User: The target is beta-1,4-mannanase, possibly a single domain of it: GPLGSSACPSGATCGSYTVGGLGSRKQQVRNAGGSSLDLAVAMLETERMDTAYPYGDNKSGDAANFGIFKQNWLMLRSACAQFGGQGAGQYDNGAALNSSLGQDVSCLHQSQSHYGLDAWFAGHRNGASGLSSPNTADIAAYKAAVYWIKAQLDADSANLGNDTRFWVQVPAI
The starting design is a 68-residue minibinder: MLTIRTANGEEVDLRGKRVRILDSYRDKNGNVNVFFLVEDGDVETLKSAVLTPEEFEEFKRRLAEEAR

The two are predicted to dock like this:
């Protein structure tokens, strides 16, 4: 890869492999306004940058995740204007992001603008507890994984359109 | 010595190692979140740190000195 095969985040393993159709999907995300940072988040969260994972990521209420970035409902209803004023129990409305990449990317950008990038990462990774306690090792590791993938994309523009998926695994314990 | 505290609290001695800044952003507290590669022998590792603006300028200056 562009950073070499041994340039993983500290304390993690990482790599790449081919996912058929991913290049076309990367282009769709970019066409919807997705940056290399946005692609990195989507790539870390899902193999195919789609919403084929279980509904809400098997979570409900404020913890339910939607869209290709797995955005949690708490942050969506707090930061994305189309969901403004909604409560935790209305989380099914977040499913609109599963069927509209434009809304998905727009909500992502609104959320990052609302919280600022640092708090956004904390809440995105750990929900309400992350927003309350944003400086944990788990959140730092998540950010490093995202920026490692972003570095692959930034170092070689072919990765913005090819079928290569970059992945990071933080070892347990 | 060029020692840096990583975002998760680890202290790392960068003296004698090749270091390259990959990316950074300014957080809401005015601090710089920097992502950098550290080469130690044949192994490169991505690390991150949260630095005050003054620390970030010192970090960049020290890296430039080591490169020459």
């Amino acid at each position: 890869g562009p950073l070499g095969s041994s340039a993983c985040p500290s304390g993690a393993t990482c790599g790449s492999y081919t996912v058929g159709g991913l290049g076309s999907r990367k282009q769709q995300v970019r066409n919807a306004g997705g940056s290399s940072l946005d692609l990195a988040v989507a790539m870390l969260e899902t193999e195919r940058m789609d919403t084929a994972y279980p509904y809400g990521d098997n979570k409900s209420g404020d913890a339910a995740n939607f869209g290709i970035f797995k955005q949690n409902w708490l942050m969506l209803r707090s930061a994305c204007a189309q969901f403004g004023g909604q409560g935790a129990g209305q989380y099914d409305n977040g499913a609109a992001l599963n069927s509209s990449l434009g809304q998905d990317v727009s909500c992502l950008h609104q959320s990052q603008s609302h919280y600022g990038l640092d708090a956004w990462f904390a809440g995105h990774r750990n929900g309400a507890s992350g927003l309350s306690s944003p400086n944990t090792a788990d959140i730092a590791a998540y950010k490093a994984a995202v920026y490692w993938i972003k570095a692959q994309l930034d170092a070689d523009s072919a990765n913005l359109g090819n079928d290569t998926r970059f992945w990071v695994q933080v070892p347990a314990i | 010595m060029l020692t840096i505290r990583t975002a998760n609290g680890e202290e790392v001695d960068l003296r004698g190692k090749r270091v390259r800044i990959l990316d950074s952003y300014r957080d809401k507290n005015g601090n710089v979140n920097v992502f950098f590669l550290v080469e130690d022998g044949d192994v490169e590792t991505l690390k991150s740190a949260v630095l005050t603006p003054e620390e970030f300028e010192e970090f960049k200056r020290r890296l430039a000195e080591e490169a020459r």
Where do they meet?

Advisor: The binder's sheet lies against the target's helices around Asp118 and Tyr147, while an edge strand pairs with the target's N-terminal loop from Ala7 to Ser10. Every structure and binding change here is computed by a model, and none is measured.

User: In the first round, is the A7K variant predicted to bind less well than the starting design?

Advisor: Yes, far less well. The binder's Ala7 sits in a loop and only grazes the target's Ala140. With lysine, no reliable pose emerges. A long cationic chain may be unwelcome so near the target's Lys143.

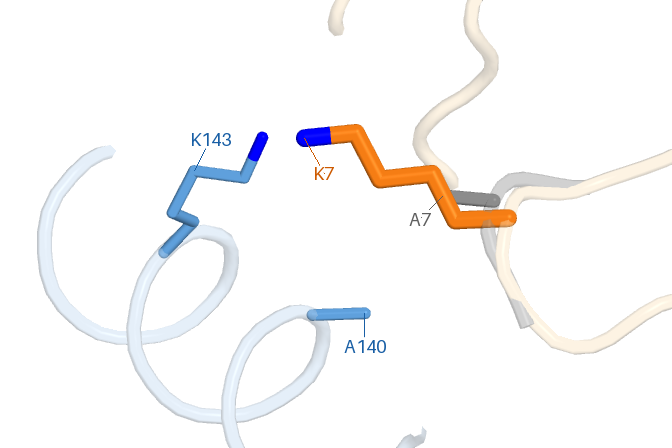
A7K overlaid on the earlier pose near target Ala140 and Lys143, with the old side chain gray, the new one orange and target residues blue. These views use one predicted model apiece and draw its polar contacts as dashes; the text goes by what most predictions agree on, which may be fewer bonds.

User: Does Y25Q hurt predicted binding?

Advisor: Yes, badly. The binder's Tyr25, on the third strand, rests against the target's Leu117, Asp118 and Tyr147 and hydrogen-bonds to Asp118 and Lys143. Glutamine leaves the docking uncertain, probably because it offers polar groups without the ring's broad surface.

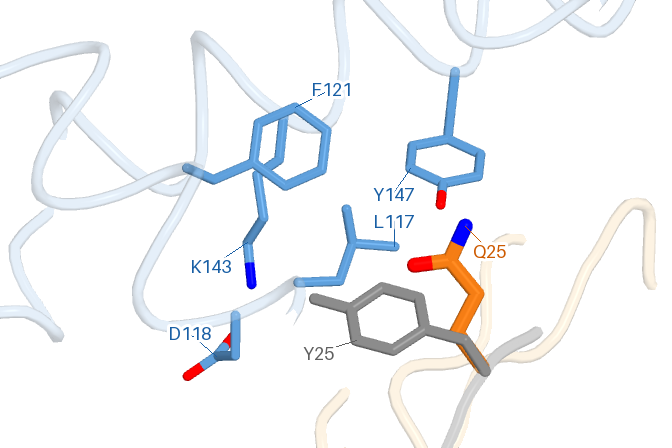
Y25Q overlaid on the earlier pose, with target Leu117, Asp118, Phe121, Lys143 and Tyr147.

User: Is the computed effect of F35L on affinity positive, negative or null?

Advisor: Strongly negative. The binder's Phe35, on the fourth strand, leans on the target's Tyr147. The leucine variant has no dependable placement, suggesting that a smaller hydrophobe cannot stand in for this aromatic contact.

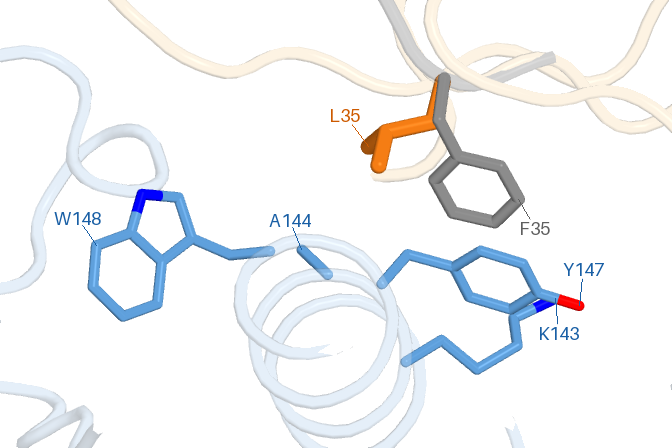
F35L overlaid on the earlier pose, with target Lys143, Ala144, Tyr147 and Trp148.

User: Does D23K confer improved recognition in the model?

Advisor: No, recognition worsens sharply. The binder's Asp23, on the third strand, touches the target's Tyr147 and forms a salt bridge with Lys150, despite lying near Asp154. With lysine the model cannot settle on a complex, plausibly because attraction to Lys150 becomes repulsion.

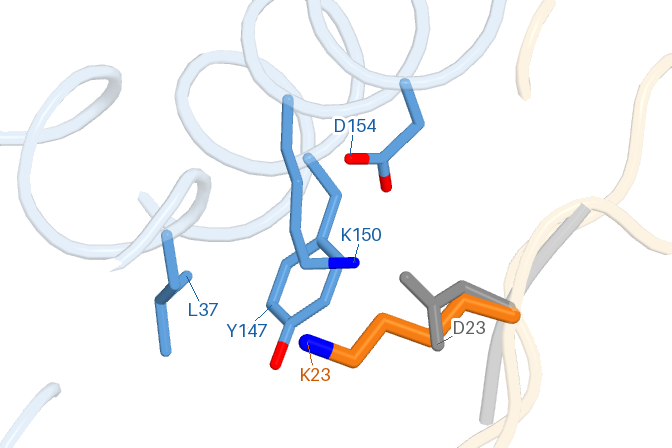
D23K overlaid on the earlier pose, with target Leu37, Tyr147, Lys150 and Asp154.

User: Would swapping the incumbent for the Y25T variant improve the predicted hit?

Advisor: No, it is a large setback, with no trustworthy pose. Threonine keeps a hydroxyl but is probably too short to bridge the target's helices. Like glutamine, it lacks the ring.

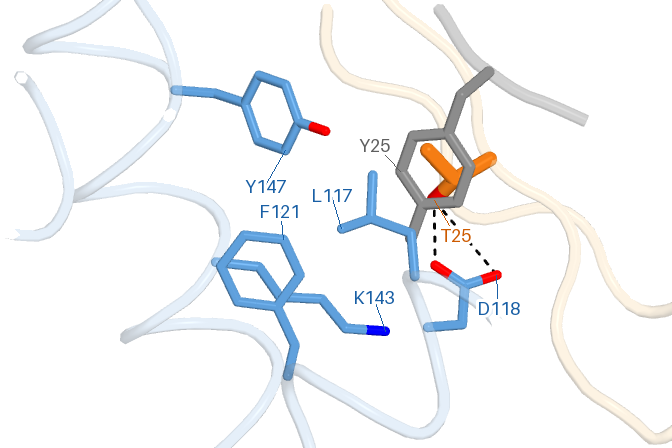
Y25T with target Leu117, Asp118, Phe121, Lys143 and Tyr147.

User: Is the E44I variant expected to bind less well than the incumbent?

Advisor: Yes, much less well. The binder's Glu44, on the edge strand, touches the target's Ala7 and shares a backbone hydrogen bond with it. Isoleucine could in principle keep that bond, so the contacts do not explain why the docking becomes unreliable.

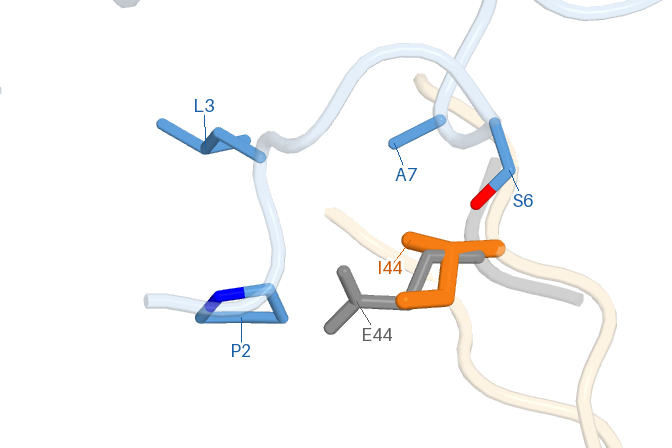
E44I with target Pro2, Leu3, Ser6 and Ala7.

User: Does K28M hurt modelled binding?

Advisor: Yes, severely. The binder's Lys28, in a loop, only brushes the target's Tyr115, yet methionine yields no convincing pose. The lost charge may matter, though so faint a contact says little.

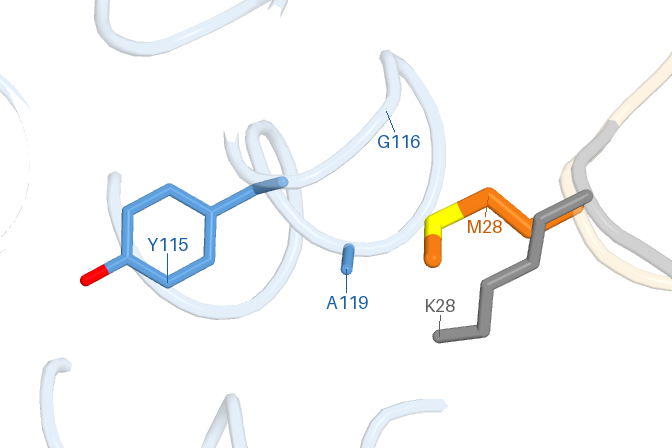
K28M overlaid on the earlier pose, with target Tyr115, Gly116 and Ala119.

User: Which way does K47R move predicted affinity?

Advisor: Steeply down. The binder's Lys47, on the edge strand, hydrogen-bonds to the target's Ser10. Arginine keeps the charge and can donate hydrogen bonds, but its placement is uncertain, for no clear reason.

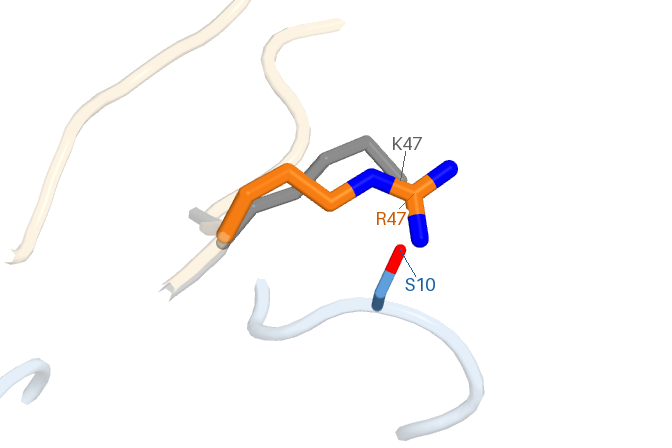
K47R overlaid on the earlier pose, with target Ser10.

User: Does K47Y confer improved recognition in the model?

Advisor: Yes, recognition improves. The binder's Tyr47 lies against the target's Ser10 instead of hydrogen-bonding to it. A neutral ring may cover this loop better than a flexible, charged lysine or arginine. This variant becomes the incumbent.

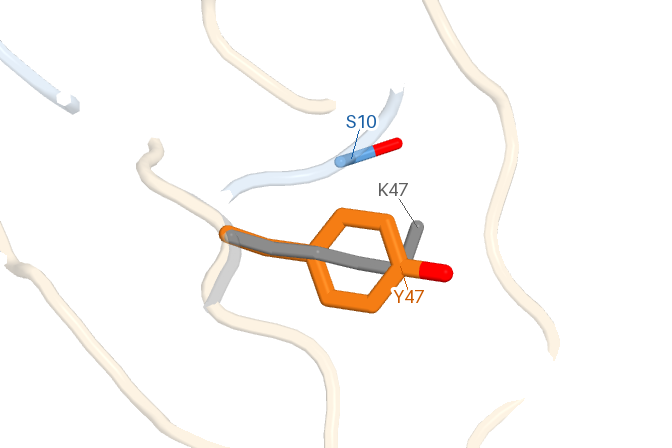
K47Y with target Ser10.

User: Would adding K28L improve the predicted hit?

Advisor: No, it is a major setback. In the new incumbent, the binder's Lys28 hydrogen-bonds to the backbone of the target's His114 and lies along Tyr115 and Gly116. Leucine keeps only the Gly116 contact. Neither leucine nor methionine has an amine, which suggests that this helix end favors a charged donor.

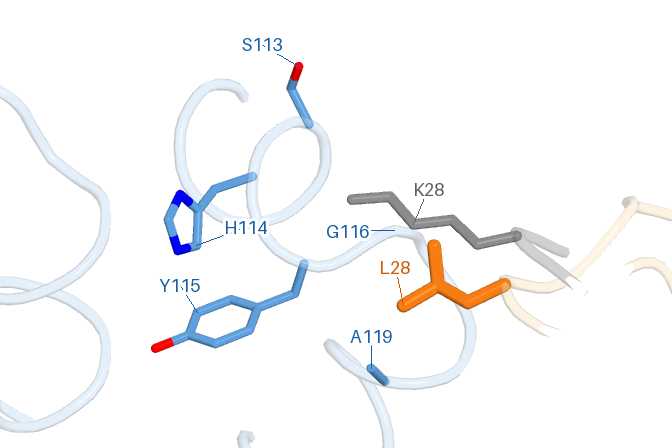
K28L with target Ser113, His114, Tyr115, Gly116 and Ala119.

User: Is the E44F variant predicted to bind less well than the incumbent?

Advisor: Yes, by a wide margin. The binder's Glu44 now simply rests against the target's Ala7, and so does phenylalanine. The contacts leave the loss unexplained, but together with isoleucine it hints that this spot disfavors hydrophobic side chains.

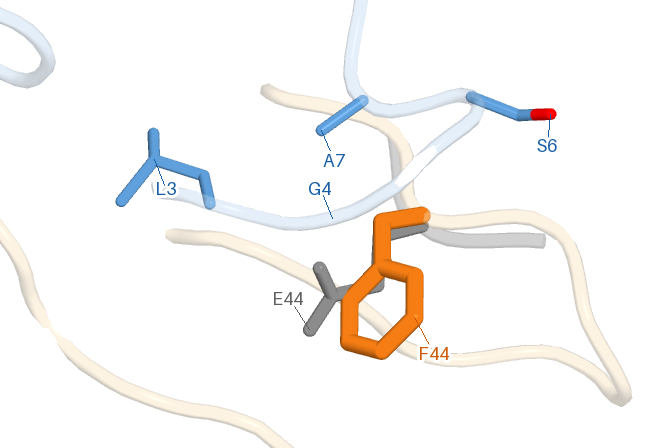
E44F with target Leu3, Gly4, Ser6 and Ala7.

User: Does L46G hurt computed binding?

Advisor: Yes, greatly. The binder's Leu46 pairs its backbone with the target's Cys8 and Ser10, while its side chain nestles against Ala144 and Trp148. Glycine gives no credible complex, presumably because it removes the hydrophobic anchor and loosens the strand.

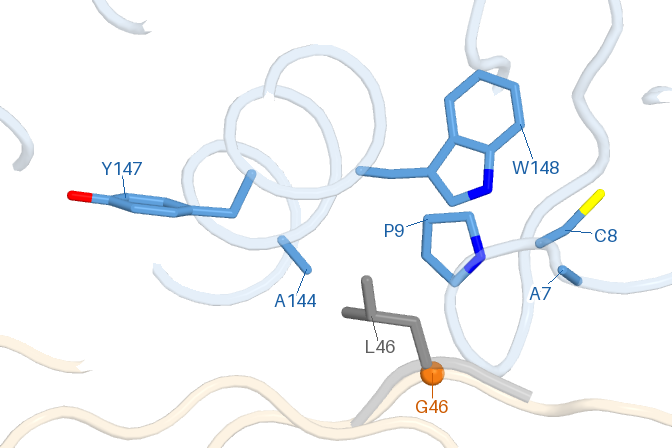
L46G overlaid on the earlier pose, with target Ala7, Cys8, Pro9, Ala144, Tyr147 and Trp148.

User: Is the predicted effect of D23F positive, negative or null?

Advisor: Strongly negative, and the pose is left in doubt. A ring might seem suited to the target's Tyr147, but it cannot make the binder's salt bridge from Asp23 to Lys150, the likely cost.

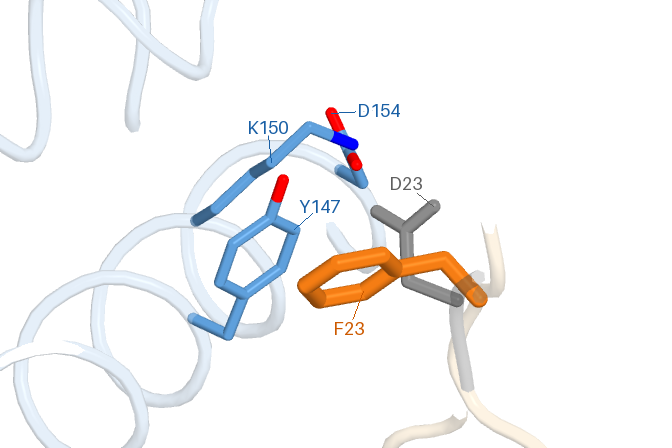
D23F overlaid on the earlier pose, with target Tyr147, Lys150 and Asp154.

User: Is N8Q expected to improve recognition?

Advisor: Yes, it is. The binder's Asn8, in a loop, only skims the target's Ser10, Ala137 and Ala140. Glutamine settles against Ala140 and Ala141, its extra methylene apparently letting it reach the helix surface. The incumbent now carries K47Y+N8Q.

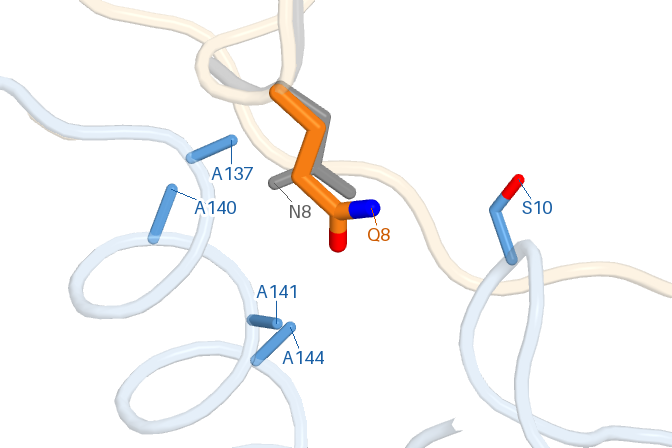
N8Q with target Ser10, Ala137, Ala140, Ala141 and Ala144.

User: Would swapping the incumbent for the E44Q variant improve the modelled hit?

Advisor: No, it is a setback, though a smaller one than with isoleucine or phenylalanine. The binder's Gln44 still touches the target's Ala7. Similar shape and polarity seem to help, while the negative charge may matter too, although no salt bridge accounts for that.

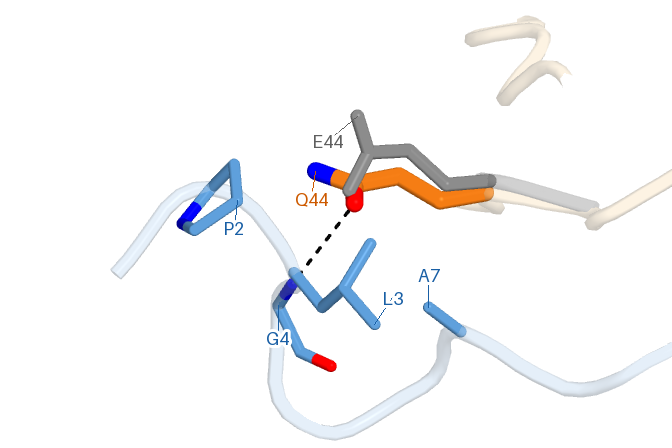
E44Q with target Pro2, Leu3, Gly4 and Ala7.

User: Is the D23M variant predicted to bind less well than the incumbent?

Advisor: Yes, far less well, with no dependable docking. Methionine removes the binder's charge clash with the target's Asp154 but also its salt bridge with Lys150. As with lysine and phenylalanine, losing the bridge appears to outweigh that relief.

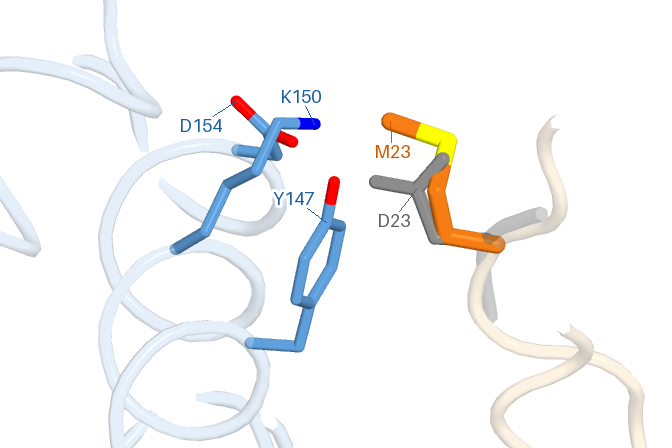
D23M overlaid on the earlier pose, with target Tyr147, Lys150 and Asp154.

User: Which design comes out best?

Advisor: The K47Y+N8Q variant, which has a confidently modelled interface and is predicted to bind far better than the start: MLTIRTAQGEEVDLRGKRVRILDSYRDKNGNVNVFFLVEDGDVETLYSAVLTPEEFEEFKRRLAEEAR

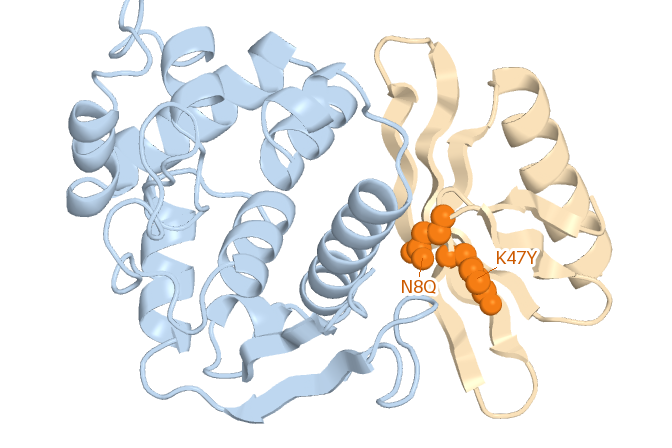
The final complex, with the target pale blue, the binder pale orange and the side chains that differ from the start as orange spheres.

User: What does this target want from a binder?

Advisor: Against the target's helices, the predictions favor aromatic rings at binder positions 25 and 35: a tyrosine that can hydrogen-bond to Asp118 and Lys143, and a phenylalanine against Lys143, Ala144 and Tyr147. They favor aspartate at 23 for the target's Lys150, lysine at 28 for the His114 backbone, and glutamine at 8 to reach Ala140 and Ala141.

Along the target's N-terminal loop, they favor a paired strand with glutamate at binder position 44, leucine at 46 reaching to Ala144 and Trp148, and tyrosine at 47 over Ser10.

They disfavor shrinking the binder's anchors at 25, 35 and 46, neutralizing 23, 28 or 44, and placing lysine at 7 or 23 or arginine at 47. Many of those replacements leave no reliable pose, so the predicted preferences are firmer than the reasons inferred for them.